# An antibody Fv against a nucleotidyltransferase domain protein

The target is a nucleotidyltransferase domain-containing protein from unclassified Elusimicrobiota, possibly a single domain of it. Its site joins an N-terminal helix to an acid-rich stretch of loops, strand and helices.

Target sequence: MNDSEKLKEQTGIIIKTVLKYYPDVQAVYLFGSHGSADERPDSDIDIAVLFSPPSAGRIGALSMSDLKFELEEALGRKADVVNLRLMNTIFQKEIIEADERIYCADEYRADEFEMLTISKYQRLNEERRGIIDSVLAGGNFYNL

Starting Fv: VH: EVQLVESGGGLVQPGGSLRLSCAASGYIGKKLQIHWVRQAPGKGLEWVGYNILGSGKTNYNEKFKGRFTISSDKSKNTAYLQMNSLRAEDTAVYYCSRGRNNQPPYYWGQGTLVTVSS VL: DIQMTQSPSSLSASVGDRVTITCRASQAISFFLAWYQQKPGKAPKLLIYSASQLKTGVPSRFSGSGSGTDFTLTISSLQPEDFATYYCQELYSSPYTFGQGTKVEIK

Here is the predicted structure of the unmutated complex.
Amino acid sequence: MNDSEKLKEQTGIIIKTVLKYYPDVQAVYLFGSHGSADERPDSDIDIAVLFSPPSAGRIGALSMSDLKFELEEALGRKADVVNLRLMNTIFQKEIIEADERIYCADEYRADEFEMLTISKYQRLNEERRGIIDSVLAGGNFYNL
Amino acid sequence: EVQLVESGGGLVQPGGSLRLSCAASGYIGKKLQIHWVRQAPGKGLEWVGYNILGSGKTNYNEKFKGRFTISSDKSKNTAYLQMNSLRAEDTAVYYCSRGRNNQPPYYWGQGTLVTVSS
Amino acid sequence: DIQMTQSPSSLSASVGDRVTITCRASQAISFFLAWYQQKPGKAPKLLIYSASQLKTGVPSRFSGSGSGTDFTLTISSLQPEDFATYYCQELYSSPYTFGQGTKVEIK
């Protein structure tokens, strides 16, 4: 009945369902508002699934997957399910920053993904900083 | 690669105090938990509690709350177990381990021995 | 508090034997259960998490099953390195209680 027990039960359903369809999953993350104090029972659930690089390519998008539909039936809520490796670096960084990793098959592999994503994000910011600094120094935005 | 190294064990008299340290290396996620588990000689494993290294939030086995205090220093990636009013039955190997919500500890330290004896 | 009862408390077996260890929770814990192996003088090693999921690097002769209150660890063909003490742990609610342990000895 309490919010902690309800979250534990929902987490269990999510992990079990993901493993049913994808036993080789590396990690499962929640993102968005779920798991927070502001989450309502009928809120959408946002789920990111981490596969190995070869499996991510083979599996592709999860938006029309049997996994998504079974999750929605089991939870009684709408679910957005994404293939995390196929998302852009900025999105991946947001997931990692929220740090709601609810399942991990191998902590080394999941930590490796997170560290590499942080590194890629830092490189992306350095590249963008150079462009921004050039605009500010040059005073001519349209020459970009 | 993650490593956990406990330190601070030793011999202490009943009624004394001791602080154990658990130094974590490697990647530290925002919600990483450091658990303390003890094992008296010839006995089983007993969960003491954890803290979330990043936020400092704690969770205790009520058996130890009041005598044992779990804390951390995020700048050193180190968790601490402060043990006060020690008794002979607190004699044990104390392990730290690394976990996350809904998952068991994957990585364990080697343990540090605490002996409470006159 | 959830009590975890392991059985048997000890057993003797030969290399090649099938070994079964059970763990019973005093209340339903879904699948939030882990199994550990511990050798003398060493830290515990995680074998199984989420009742049935094999940790990467653990030999496939280990398997876990069960949900709710009754859980089983099975070693399909015991090897010399498997003589150890095995513990279950519930991860459903604090305090996260361990079973009393099952010592597997050479016959």

Every structure and binding verdict here comes from computation, not measurement. Numbering runs sequentially along each chain, without an antibody scheme. Each mutant is compared with the parent, the best design so far.

## CDR-L2, CDR-H1 and CDR-L3

Q: Light-chain T56 grazes target A105 and D106. What does T56S do?

A: Predicted binding is about unchanged, and the parent stays. Serine rests against D106 and hydrogen-bonds to it, but such a bond may gain little over one to water.

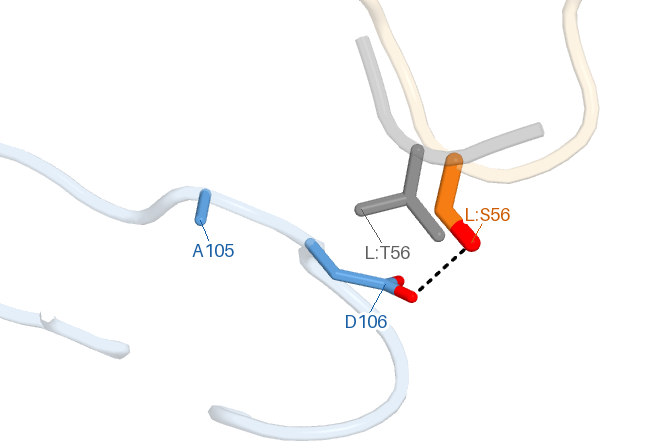
Light-chain T56S beside target A105 and D106, with the old side chain gray, the new one orange and target residues blue. The close-ups each come from a single predicted structure, whose polar contacts are dashed; some don't hold up in repeat predictions, and the text doesn't count them.

Q: Heavy-chain K30 lies against target D99 and hydrogen-bonds to it through its own backbone. How does K30Y fare?

A: It scores level with the parent and is set aside. Tyrosine loses the hydrogen bond but spreads over target I96, E97, D99 and I118, while heavy-chain R100 gains salt bridges. The gains and loss may cancel.

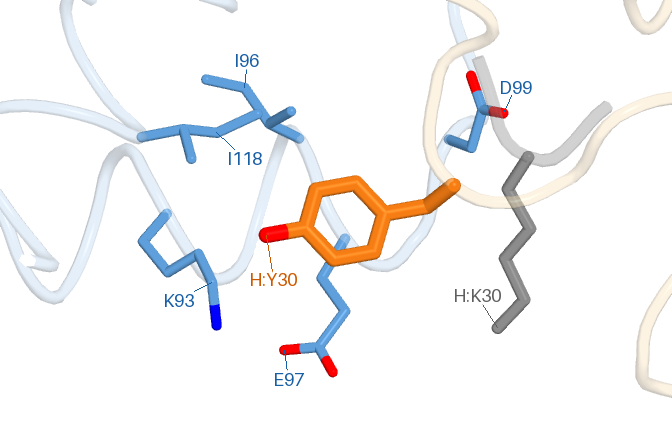
Heavy-chain K30Y with target I96, E97, D99 and I118.

Q: Light-chain Y92 leans on target K8. What follows from Y92V?

A: The mutant is a poorer predicted binder and is dropped. Valine's backbone hydrogen-bonds to K8, but the packing disappears. A broad ring probably covers lysine's long side chain better.

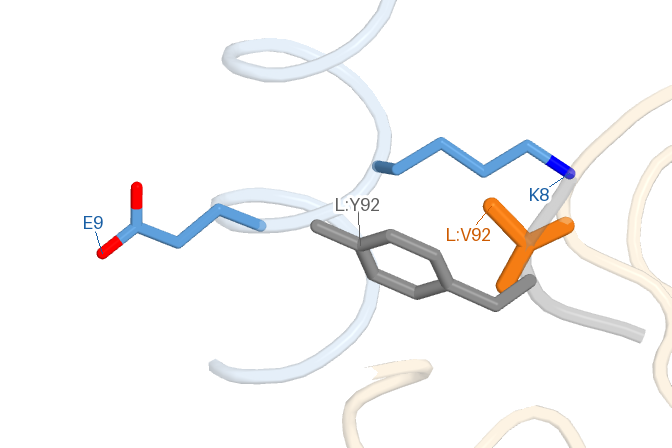
Light-chain Y92V with target K8 and E9.

Q: Heavy-chain K31 touches target D99 and E100, with a backbone hydrogen bond to the first and a salt bridge to the second. What about K31L?

A: This substitution is predicted to weaken binding, so lysine stays. Leucine keeps only the packing against D99, and heavy-chain K30 loses its hold on that residue. The charge pair likely helps anchor the loop.

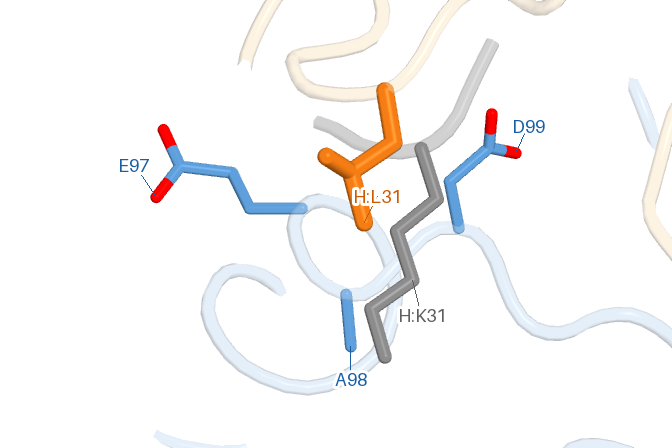
Heavy-chain K31L with target E97, A98 and D99, the parent overlaid on the mutant's pose.

## CDR-H3 and the first loop of each chain

Q: Heavy-chain Y106 hydrogen-bonds to the backbone of target C104 and sits against E107. What does Y106R change?

A: The mutant outperforms the parent in silico and replaces it. Arginine keeps both contacts, while heavy-chain Q103 gains a bond to the backbone of target R101 and some contacts elsewhere lapse. A positive charge plausibly suits the acidic surroundings, although R106 forms no salt bridge.

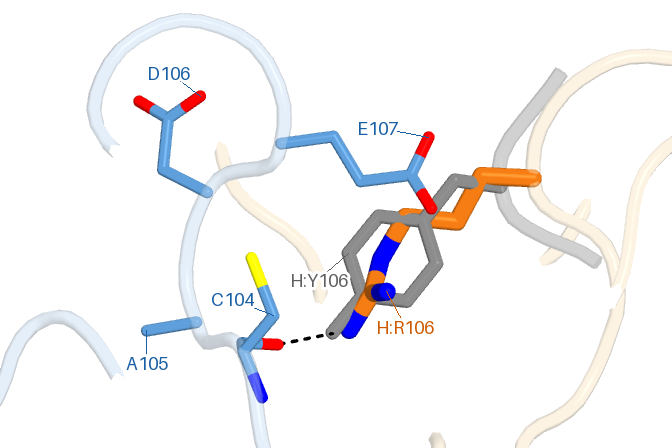
Heavy-chain Y106R with target C104, A105, D106 and E107.

Q: Heavy-chain K30 still meets target D99 through packing and a backbone hydrogen bond. What happens with K30H?

A: It scores far below the parent and is discarded. The mutant cannot be placed reliably on the target, so contacts offer no explanation. Tyrosine is tolerated here in the earlier parent, making lost charge alone an unlikely cause.

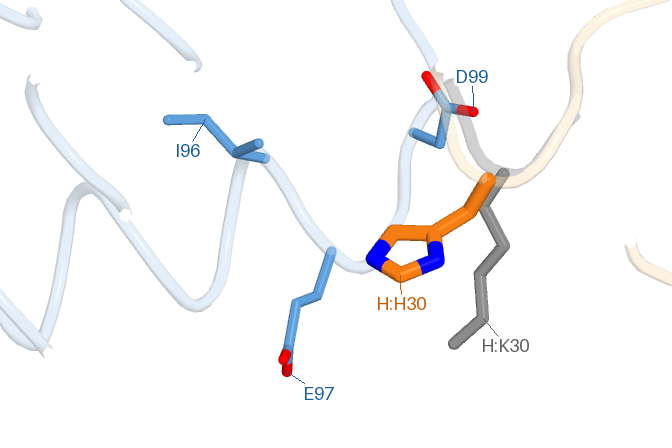
Heavy-chain K30H with target I96, E97 and D99.

Q: Light-chain F31 rests on G12 and I15 of the target's N-terminal helix. How does F31Y compare?

A: It is predicted to impair binding and is not kept. Tyrosine touches and hydrogen-bonds to target K16 but leaves G12 and I15. The hydroxyl may draw the ring off its nonpolar seat.

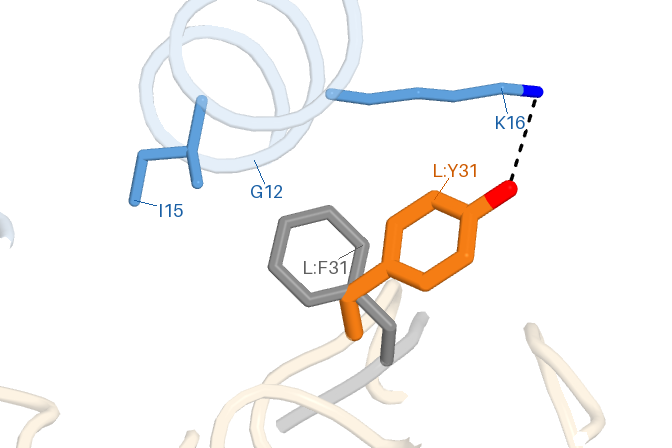
Light-chain F31Y with target G12, I15 and K16.

Q: Heavy-chain R98 has only marginal contact with target E107 and D111 in this parent. What does R98N do?

A: The result is a far poorer predicted binder with no dependable pose, so arginine stays. R98 forms salt bridges with both acids in the starting design, suggesting that its charge and reach matter.

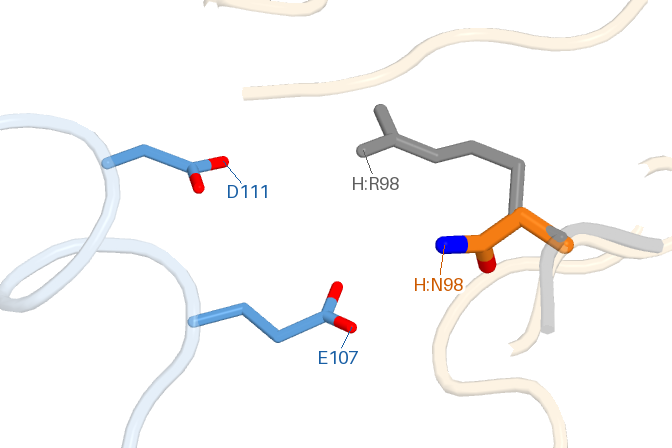
Heavy-chain R98N with target E107 and D111, the mutant overlaid on the parent's pose.

Q: Light-chain F31 covers target G12 and I15. What comes of F31W?

A: The mutant underperforms by a wide margin in silico and is dropped. Tryptophan contacts G12 and K16 but misses I15, perhaps because its double ring is too bulky to settle there.

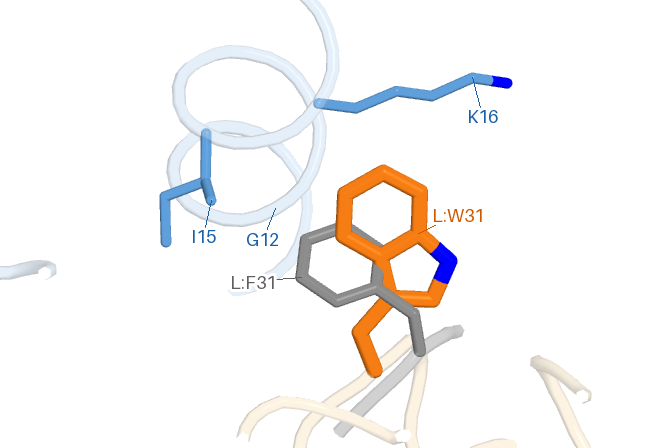
Light-chain F31W with target G12, I15 and K16.

## The target's D99 loop and N-terminal helix

Q: Heavy-chain G29 only brushes target D99. What is the effect of G29A?

A: It is predicted to strengthen binding and joins heavy-chain Y106R in the parent. Alanine itself hardly meets D99, but its heavy-chain neighbours gain: K30 lies against target E97, K31 bonds to the backbone of target A98, and R100 pairs with target D111. Replacing flexible glycine may steady the loop.

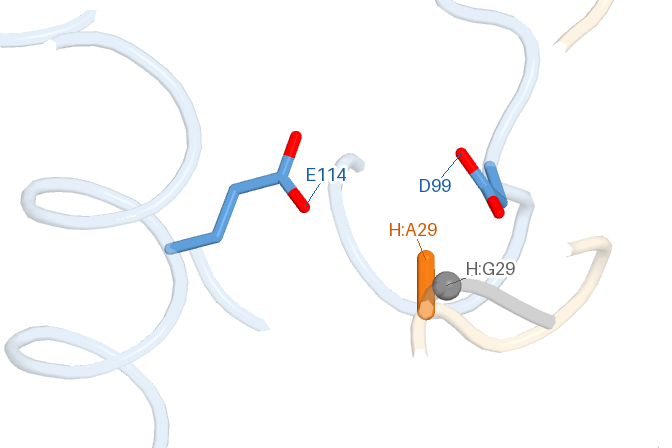
Heavy-chain G29A with target D99 and E114.

Q: Heavy-chain A29 makes glancing contact with target D99. How does A29V fare?

A: It scores below the parent, which keeps alanine. Valine presses against D99, but heavy-chain K30 loses its packing and salt bridge with target E97. The branched side chain probably nudges the loop aside.

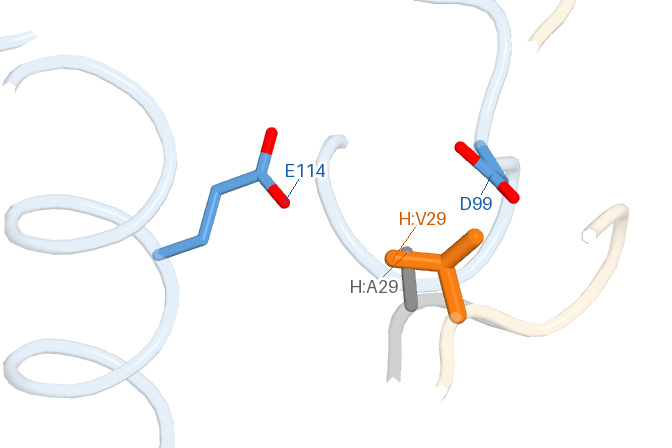
Heavy-chain A29V with target D99 and E114.

Q: Light-chain F31 now touches target G12, I15 and K16. What does F31I do?

A: This mutant is a better predicted binder and becomes the parent. Isoleucine retains those contacts, light-chain Q53 regains target L19, and heavy-chain Q103 gains contacts with target I102 and C104. Given the tyrosine and tryptophan results, a compact nonpolar side chain seems to fit this helix best.

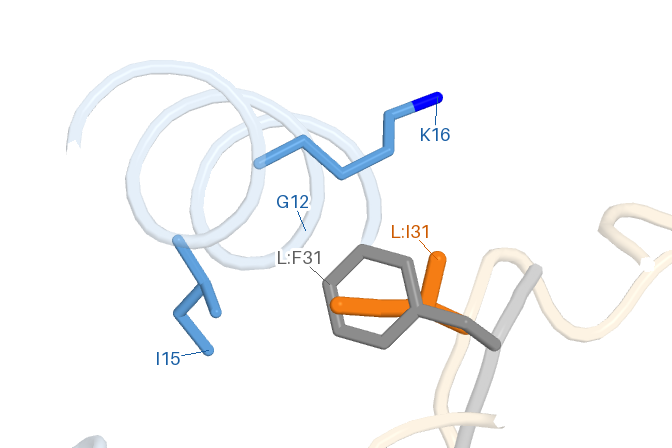
Light-chain F31I with target G12, I15 and K16.

## Around the target's strand

Q: Light-chain K55 has no lasting contact with the target. What about K55Q?

A: Predicted binding holds steady, and lysine stays. Glutamine just reaches target A105, while heavy-chain Q103 loses its bond to target C104. Position 55 appears peripheral.

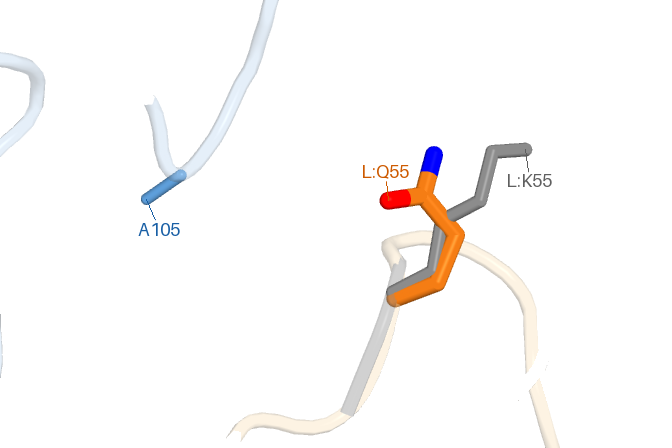
Light-chain K55Q with target A105.

Q: Heavy-chain Q103 hydrogen-bonds to the target backbone at R101 and C104 and lies along I102 and Y103. What follows from Q103T?

A: The mutant ties with the parent in silico and is not adopted. Threonine retains only the packing against target Y103. The contacts do not explain why this costs so little.

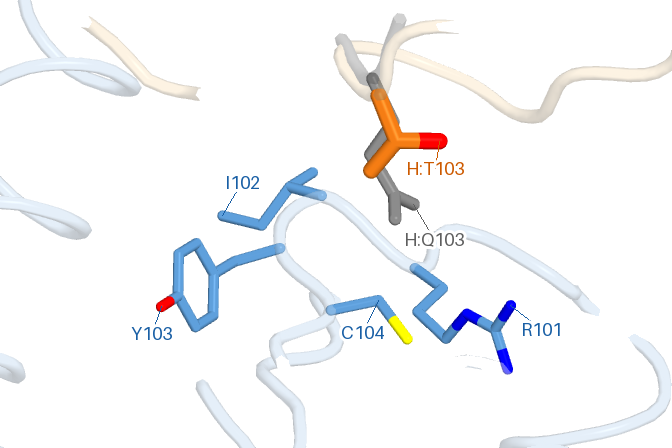
Heavy-chain Q103T with target R101, I102, Y103 and C104.

## The whole interface

The best design carries heavy-chain G29A+Y106R and light-chain F31I, and is a far better predicted binder than the start.

Final Fv: VH: EVQLVESGGGLVQPGGSLRLSCAASGYIAKKLQIHWVRQAPGKGLEWVGYNILGSGKTNYNEKFKGRFTISSDKSKNTAYLQMNSLRAEDTAVYYCSRGRNNQPPRYWGQGTLVTVSS VL: DIQMTQSPSSLSASVGDRVTITCRASQAISIFLAWYQQKPGKAPKLLIYSASQLKTGVPSRFSGSGSGTDFTLTISSLQPEDFATYYCQELYSSPYTFGQGTKVEIK

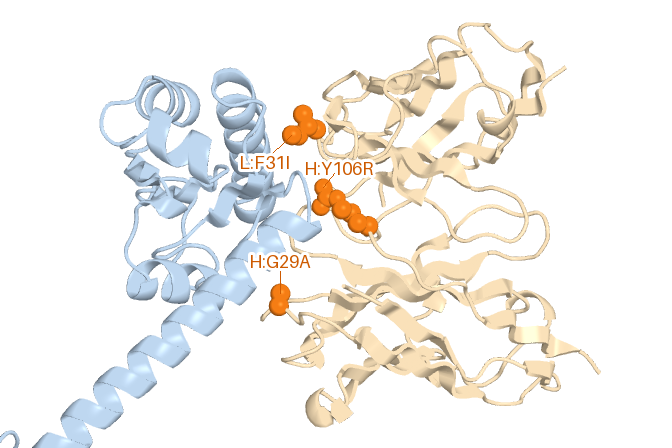
The final complex, with the target pale blue, the binder pale orange and side chains that differ from the start as orange spheres.

Against the target's acidic stretch, the predictions favor positive heavy-chain residues: K31 facing target E100, R98 facing target E107 and D111, and R106 at the backbone of target C104. Alanine is preferred at heavy-chain 29. Heavy-chain Y27 and R100 also contact this region broadly, though neither is tested.

Against the N-terminal helix, they favor light-chain packing: compact, nonpolar I31 over target G12 and I15, and aromatic Y92 along target K8.

They argue against tyrosine or tryptophan at light-chain 31, valine at light-chain 92 or heavy-chain 29, histidine at heavy-chain 30, and neutral replacements for heavy-chain K31 or R98.